Scientist: The target is a glutaredoxin from Caudoviricetes: MAEKQVVLDLIADVASPTEVIFEDGQSSNEWLAPYDLRLTVSQNEGPNGYPEVNIIGDEDNLKRFLSEQDLEGSVEEVK

The starting nanobody, numbered sequentially along its chain, is: QLQLVESGGGLVQAGGSLRLSCTASGFASRMGWFRQGPGKEREFVASIRSRRGGTYYADSVKGRFTISRDNAKNTLYLQMNSLKSEDTAVYYCAAYRLKVLVPDEEPDYWGKGTRVTVSS

Predicted starting complex, target first:
């Protein structure tokens, strides 16, 4: 079972190495739960001062997540 | 559906000041102002995020306009100073519904606009 990932910059504050809180108060755990995805914070502050994260899980779930969120992203190998 | 209602437009003499307001029916992580002058396409004026204070301005208004927001009231402001005749336009409030930072940030919601006329 090979997990995949997509790298995103999130408009959020870092709560832990595996959780961010969006500006409306929603947790990334709540945001990702419908897709059975998780995240890890790779940089607390990316180029624009927002956290860079890896969104990790099954490739089909990642593709569904990207489509339903109207996002573009490259699904890549977890390393 | 987010509703945006602008106010504060009017007639003002060149060199004068005017303050625009926009009330949103709910939260938006980024809000901004656009304008459309006579015979011109709609253009970006300014934007502001709900946190981390990121403000962005078109070159034509830098140093003269100040964008701000009151997150508790879901209200966006544009303070316009040193007004010029070329600032005459319909000013539109805009909002972005984003959790992810994207390269080409386009507004998801638009107000109906408020007219600003700058007379010489």
């Amino acid at each position: 079972m090979a997990e995949k990932q997509v790298v995103l910059d999130l408009i959020a504050d870092v709560a832990s190495p595996t959780e961010v809180i969006f500006e409306d108060g929603q947790s990334s755990n709540e945001w990702l739960a419908p897709y059975d995805l998780r995240l890890t914070v790779s940089q607390n502050e990316g180029p624009n001062g927002y956290p860079e994260v890896n969104i990790i899980g099954d490739e089909d779930n990642l593709k569904r997540f990207l489509s339903e969120q109207d996002l573009e992203g490259s699904v890549e190998e977890v390393k | 559906q987010l509703q945006l209602v602008e106010s504060g437009g009017g007639l003002v003499q060149a060199g004068g000041s005017l303050r625009l307001s926009c009330t949103a029916s709910g939260f938006a992580s980024r809000m901004g102002w656009f304008r459309q002058g006579p015979g011109k396409e709609r253009e970006f004026v300014a934007s502001i995020r709900s946190r981390r204070g990121g403000t962005y301005y078109a070159d034509s208004v830098k140093g003269r306009f100040t964008i701000s927001r009151d997150n508790a009231k879901n209200t966006l402001y544009l303070q316009m100073n040193s007004l010029k005749s070329e600032d005459t336009a319909v000013y539109y409030c805009a909002a972005y519904r984003l959790k992810v930072l994207v390269p080409d940030e386009e507004p998801d919601y638009w107000g109906k606009g408020t007219r600003v006329t700058v007379s010489s």

Structures and binding outcomes alike are computed, not measured.

The first round is S29I in the binder's CDR1, where serine rests against target E23. What happens?

Colleague: Predicted binding is weaker, and no reliable pose emerges. A branched hydrophobic group may sit poorly beside that carboxylate.

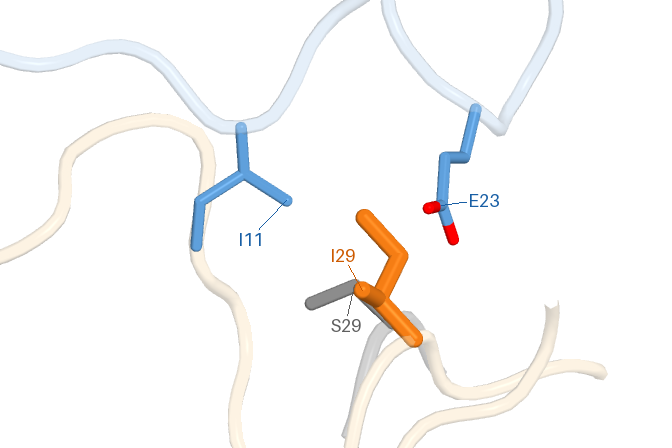
S29I near target I11 and E23, with the old side chain gray, the new one orange and target residues blue. In every panel, a dashed line is a polar contact in that particular model; the discussion ignores those that don't recur across predictions.

Scientist: In CDR3, K99 pairs backbones with target I11, lies against F22 and W31, salt-bridges D24 and hydrogen-bonds to Q26. What about K99V?

Colleague: It is expected to reduce affinity sharply, and the binder's placement becomes uncertain. Valine probably lacks both the reach to cover the aromatic rings and the charge to engage their polar neighbours.

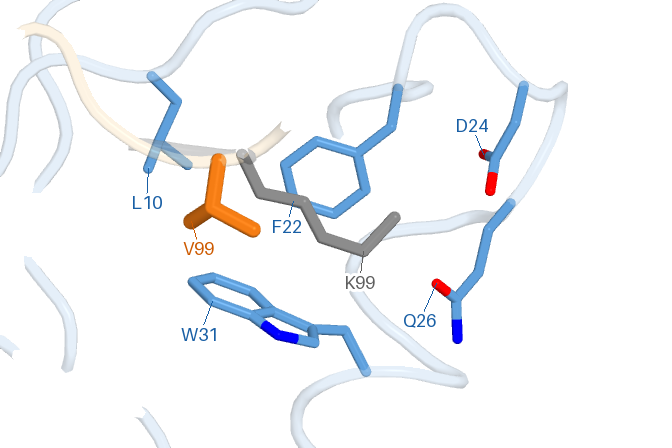
K99V with target L10, F22, D24, Q26 and W31.

Scientist: Next come R51I, L101S and D104F together. R51, in CDR2, salt-bridges target D13 and touches E23. L101 pairs backbones with target D9 and contacts D9 and N48, while binder D104 has no lasting partner.

Colleague: The combination is predicted to be deleterious, with no dependable pose. Losing the salt bridge could matter, but the three effects cannot be separated.

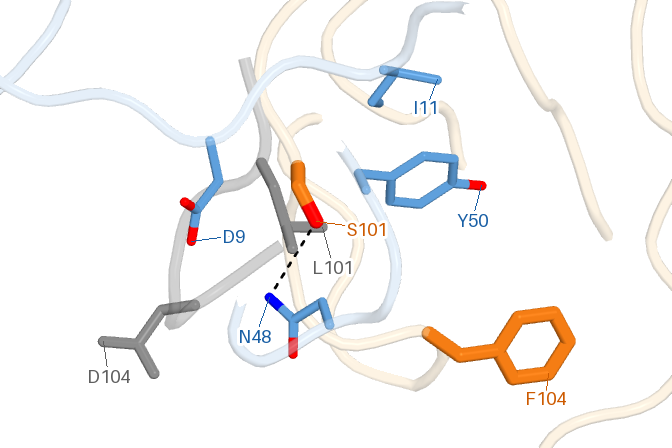
L101S and D104F with target D9, I11, N48 and Y50.

Scientist: How does K99L fare, replacing the lysine that reaches target F22, W31, D24 and Q26?

Colleague: Predicted binding is far weaker, and the complex is again unresolved. Since leucine fails as valine does, hydrophobic bulk seems no substitute for lysine's charged tip.

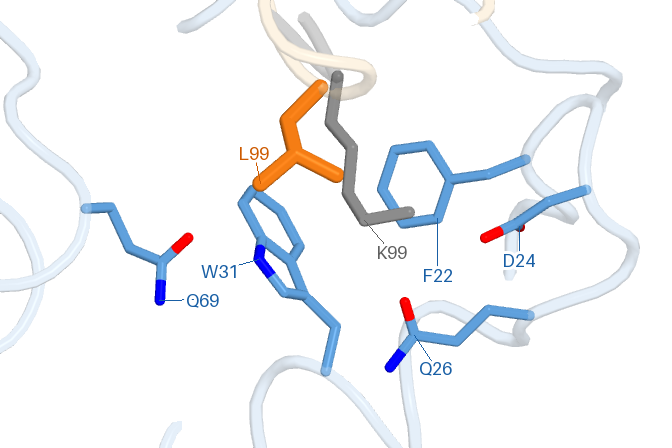
K99L with target F22, D24, Q26, W31 and Q69.

Scientist: And V100L? That valine nestles among target L8, W31 and L71.

Colleague: The swap is expected to reduce affinity, so the starting design remains the parent. No trustworthy pose shows why, but this hydrophobic patch may fit compact valine better than longer leucine.

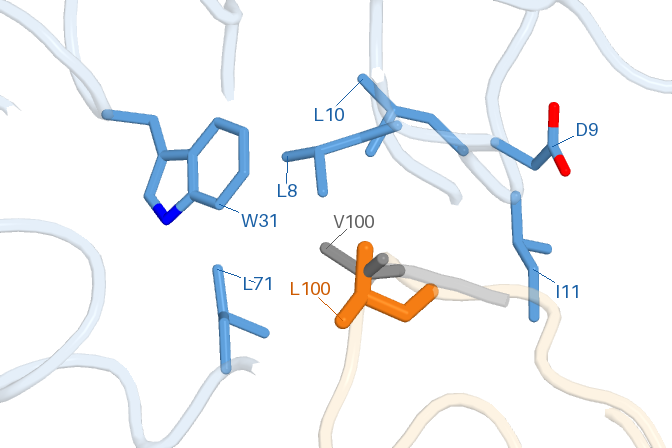
V100L with target L8, D9, L10, I11, W31 and L71.

Scientist: The next round combines S50T, L98G and L101A. S50 hydrogen-bonds to target E23, L98 grazes target I11, and L101 lies along target D9 and N48.

Colleague: Predicted binding is stronger, and this becomes the parent. T50 makes a backbone hydrogen bond with target E23, and G98 still only brushes target I11. A101 keeps the backbone pairing with target D9 and fits against D9, I11 and Y50. Elsewhere, binder R30 now meets target I11, and binder R49 engages target D13 and E23. Smaller CDR3 side chains may let the loops settle closer, though no single swap can take the credit.

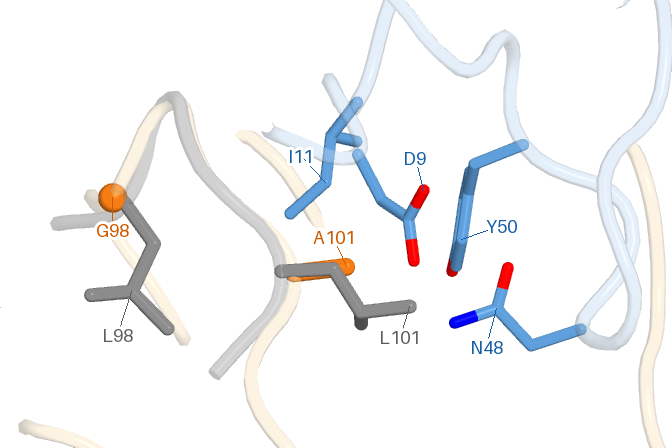
L101A and L98G with target D9, I11, N48 and Y50.

Scientist: What does R30G do, given that this arginine now leans on target I11?

Colleague: It is predicted to be strongly deleterious, leaving no convincing pose. Glycine removes the side chain covering that isoleucine and may also loosen CDR1.

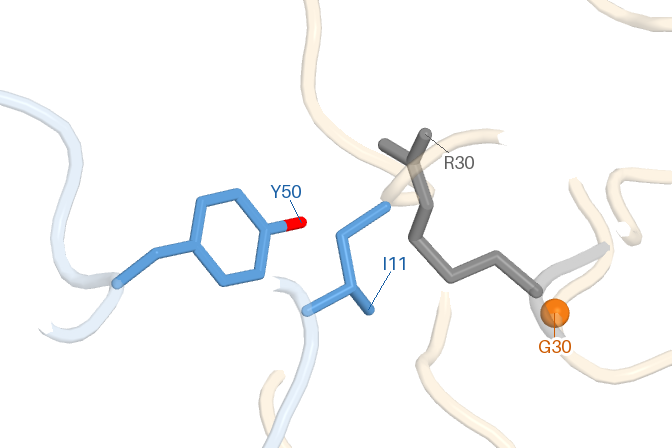
R30G laid onto the earlier design's pose, with target I11 and Y50.

Scientist: And R49S? The arginine salt-bridges target D13 and E23 and hydrogen-bonds to the backbone of target A12.

Colleague: A large drop in affinity is expected, and the binder cannot be placed with confidence. Short, uncharged serine presumably cannot span the two acids.

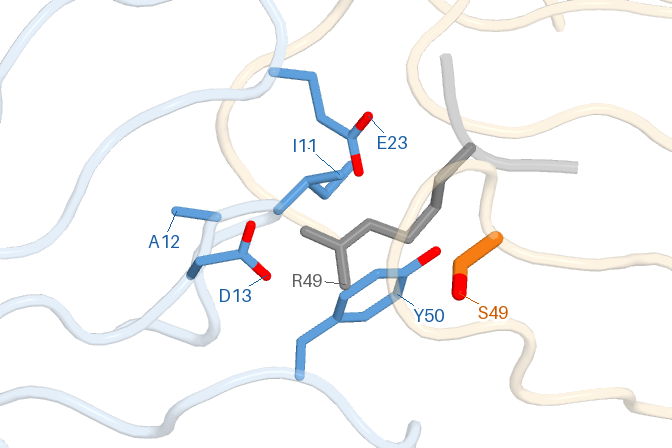
R49S with target I11, A12, D13, E23 and Y50.

Scientist: R51L changes another arginine, which salt-bridges target D13 and meets E23 through packing and a backbone hydrogen bond. What follows?

Colleague: Predicted binding is weaker. Leucine keeps both contacts with target E23, but the D13 bridge goes, as does binder T50's bond to E23. That suggests the positive charge matters beyond packing.

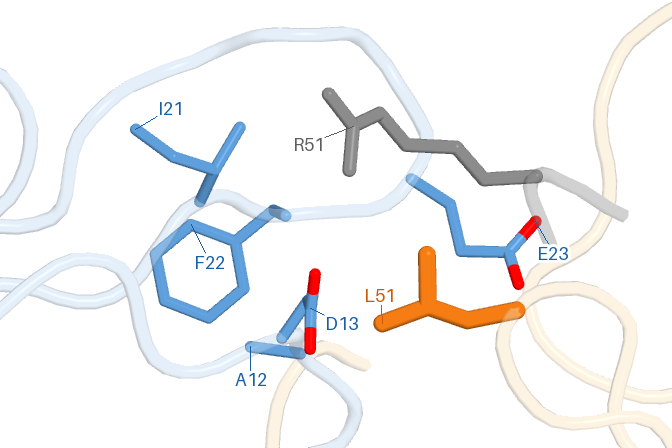
R51L with target A12, D13, I21, F22 and E23.

Scientist: What about S29E, at the serine touching target E23?

Colleague: It is expected to enhance affinity and joins the parent. Glutamate still touches target E23, and binder R49 gains contact with target Y50. The new charge lies near target D24, which should repel it, so the contacts do not fully explain the gain. Taken with S29I, it hints that this position prefers polarity.

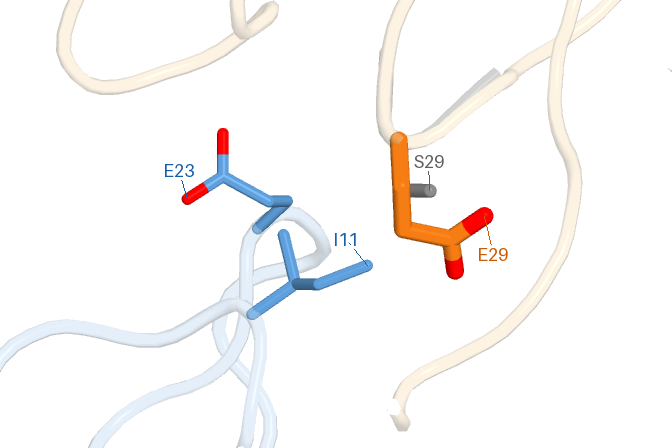
S29E with target I11 and E23.

Scientist: P103D replaces a CDR3 proline that has no steady contact with the target. What is the effect?

Colleague: It is predicted to be neutral, so the parent keeps proline. Aspartate only skims target N48, probably too lightly to matter.

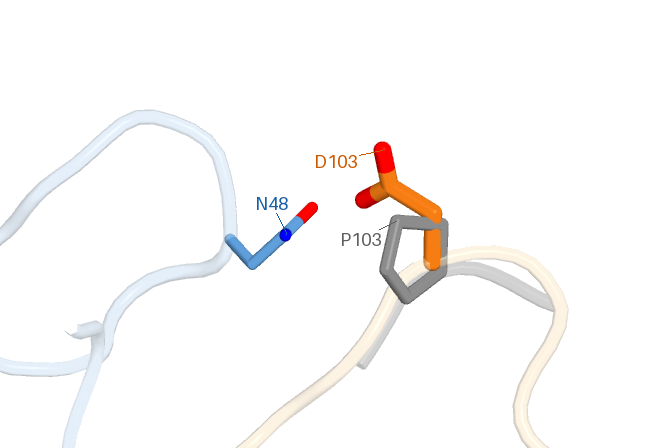
P103D with target N48.

Scientist: And G54S, at a CDR2 glycine that also has no regular partner?

Colleague: This swap is predicted to be beneficial and is carried forward. Serine makes no lasting contact itself, but binder R52 gains a backbone hydrogen bond with target E23, and binder A101 settles against target D9 again. The effect may be indirect, perhaps through a less flexible loop.

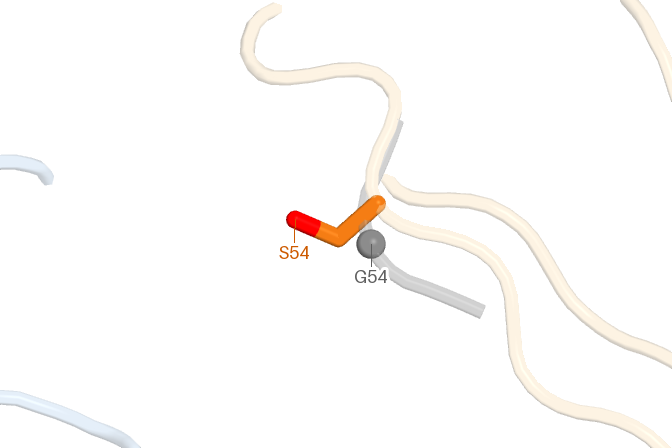
G54S, with no target residue close enough to be drawn.

Scientist: T50 has that backbone hydrogen bond with target E23. How does T50Y compare?

Colleague: Predicted binding is weaker. Tyrosine keeps the bond and adds packing against target E23, but the contacts just gained by binder R52 and A101 disappear, and binder E29 no longer sits near target D24. The bulky ring may shift the surrounding loops.

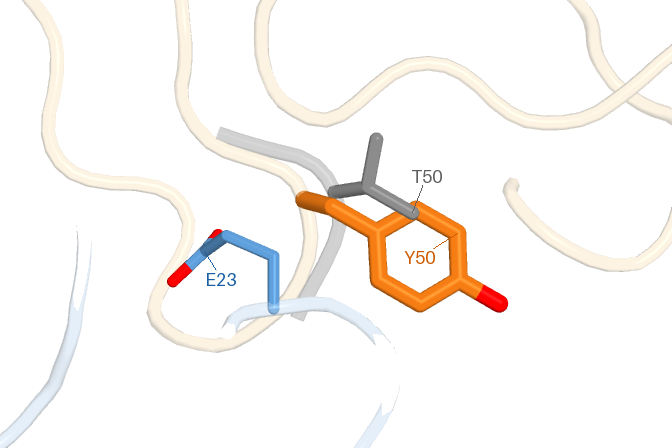
T50Y with target E23.

Scientist: Now take R30K, R49G and R51N together. R30 covers target I11, R49 contacts target A12, D13, E23 and Y50, and R51 contacts target D13, I21 and E23.

Colleague: They are expected to reduce affinity greatly, and no reliable pose remains. Removing two positive charges from the acidic patch is a likely cause, consistent with the single swaps there. The effect of R30K alone is unknown.

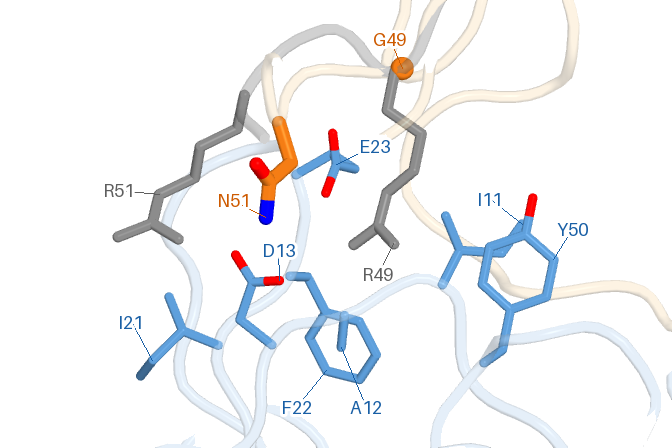
R49G and R51N laid onto the earlier design's pose, with target I11, A12, D13, I21, F22, E23 and Y50.

Scientist: What of R51I alone, at the arginine that bridges to target D13 and lies against I21 and E23?

Colleague: Predicted binding is far weaker. Isoleucine holds on to target E23 but loses D13 and I21. Binder T50 also loses its bond to target E23, and binder A101 its packing against target D9. As with leucine, a hydrophobic group apparently cannot replace the long, charged side chain.

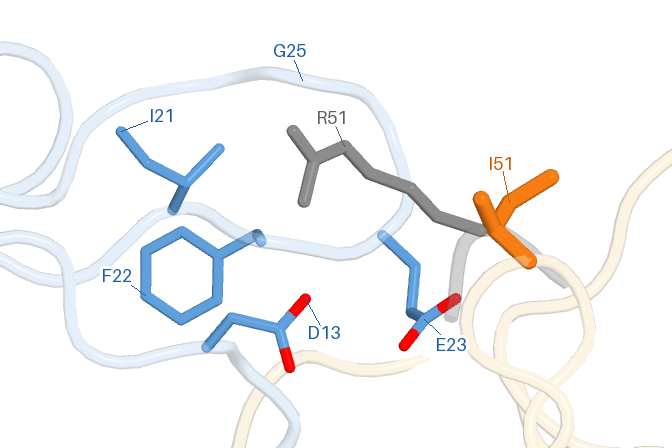
R51I with target D13, I21, F22, E23 and G25.

Scientist: And P103D on the present parent, where the proline still lacks a steady partner?

Colleague: Expected affinity is essentially unchanged, and the swap is not kept. Aspartate again just brushes target N48, suggesting a peripheral position.

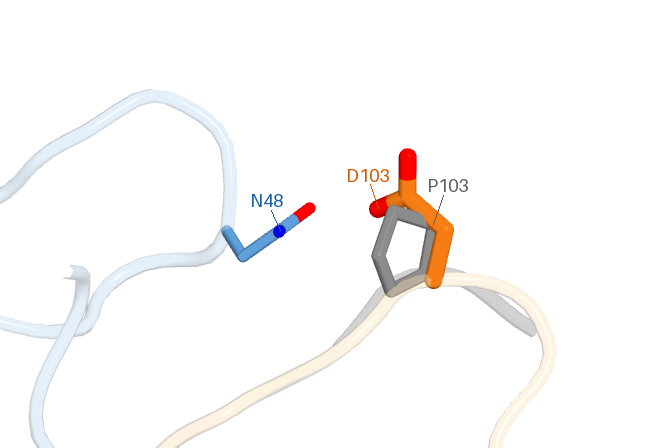
P103D with target N48.

Scientist: Which design comes out best overall?

Colleague: The one carrying S29E, S50T, G54S, L98G and L101A, whose interface is confidently modelled and whose predicted binding is far stronger than at the start: QLQLVESGGGLVQAGGSLRLSCTASGFAERMGWFRQGPGKEREFVASIRTRRGSTYYADSVKGRFTISRDNAKNTLYLQMNSLKSEDTAVYYCAAYRGKVAVPDEEPDYWGKGTRVTVSS

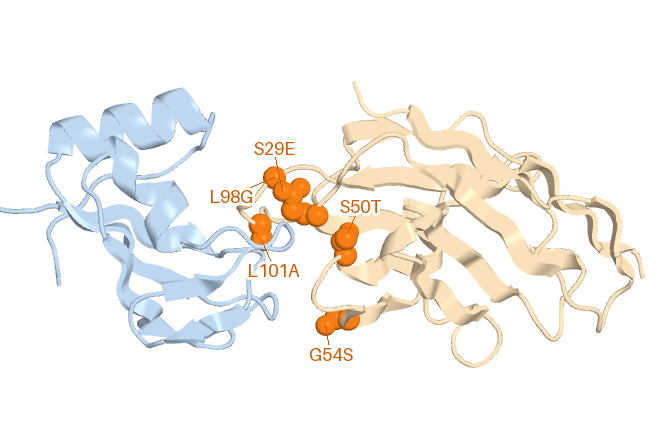
The whole final complex, with the target pale blue, the binder pale orange and side chains that differ from the start as orange spheres.

Scientist: So what does this target want from a binder?

Colleague: The predictions favor long, positive side chains facing its acids. Binder R49, R51 and R52 converge on target D13 and also engage E23, while binder K99 reaches past target F22 and W31 to D24. They also favor compact valine at binder position 100 against target L8, W31 and L71, and arginine at 30 over target I11. The backbones of binder K99 and A101 pair with target I11 and D9, and binder F27, never varied, rests against target E23 and D24.

Around that core, the preferred binder has glutamate at 29, serine at 54, and T50, G98 and A101 as a set. The predictions argue against trading the charges at 51 or 99 for hydrophobic groups, trimming away the arginines at 30 or 49, or introducing isoleucine at 29, tyrosine at 50 or leucine at 100.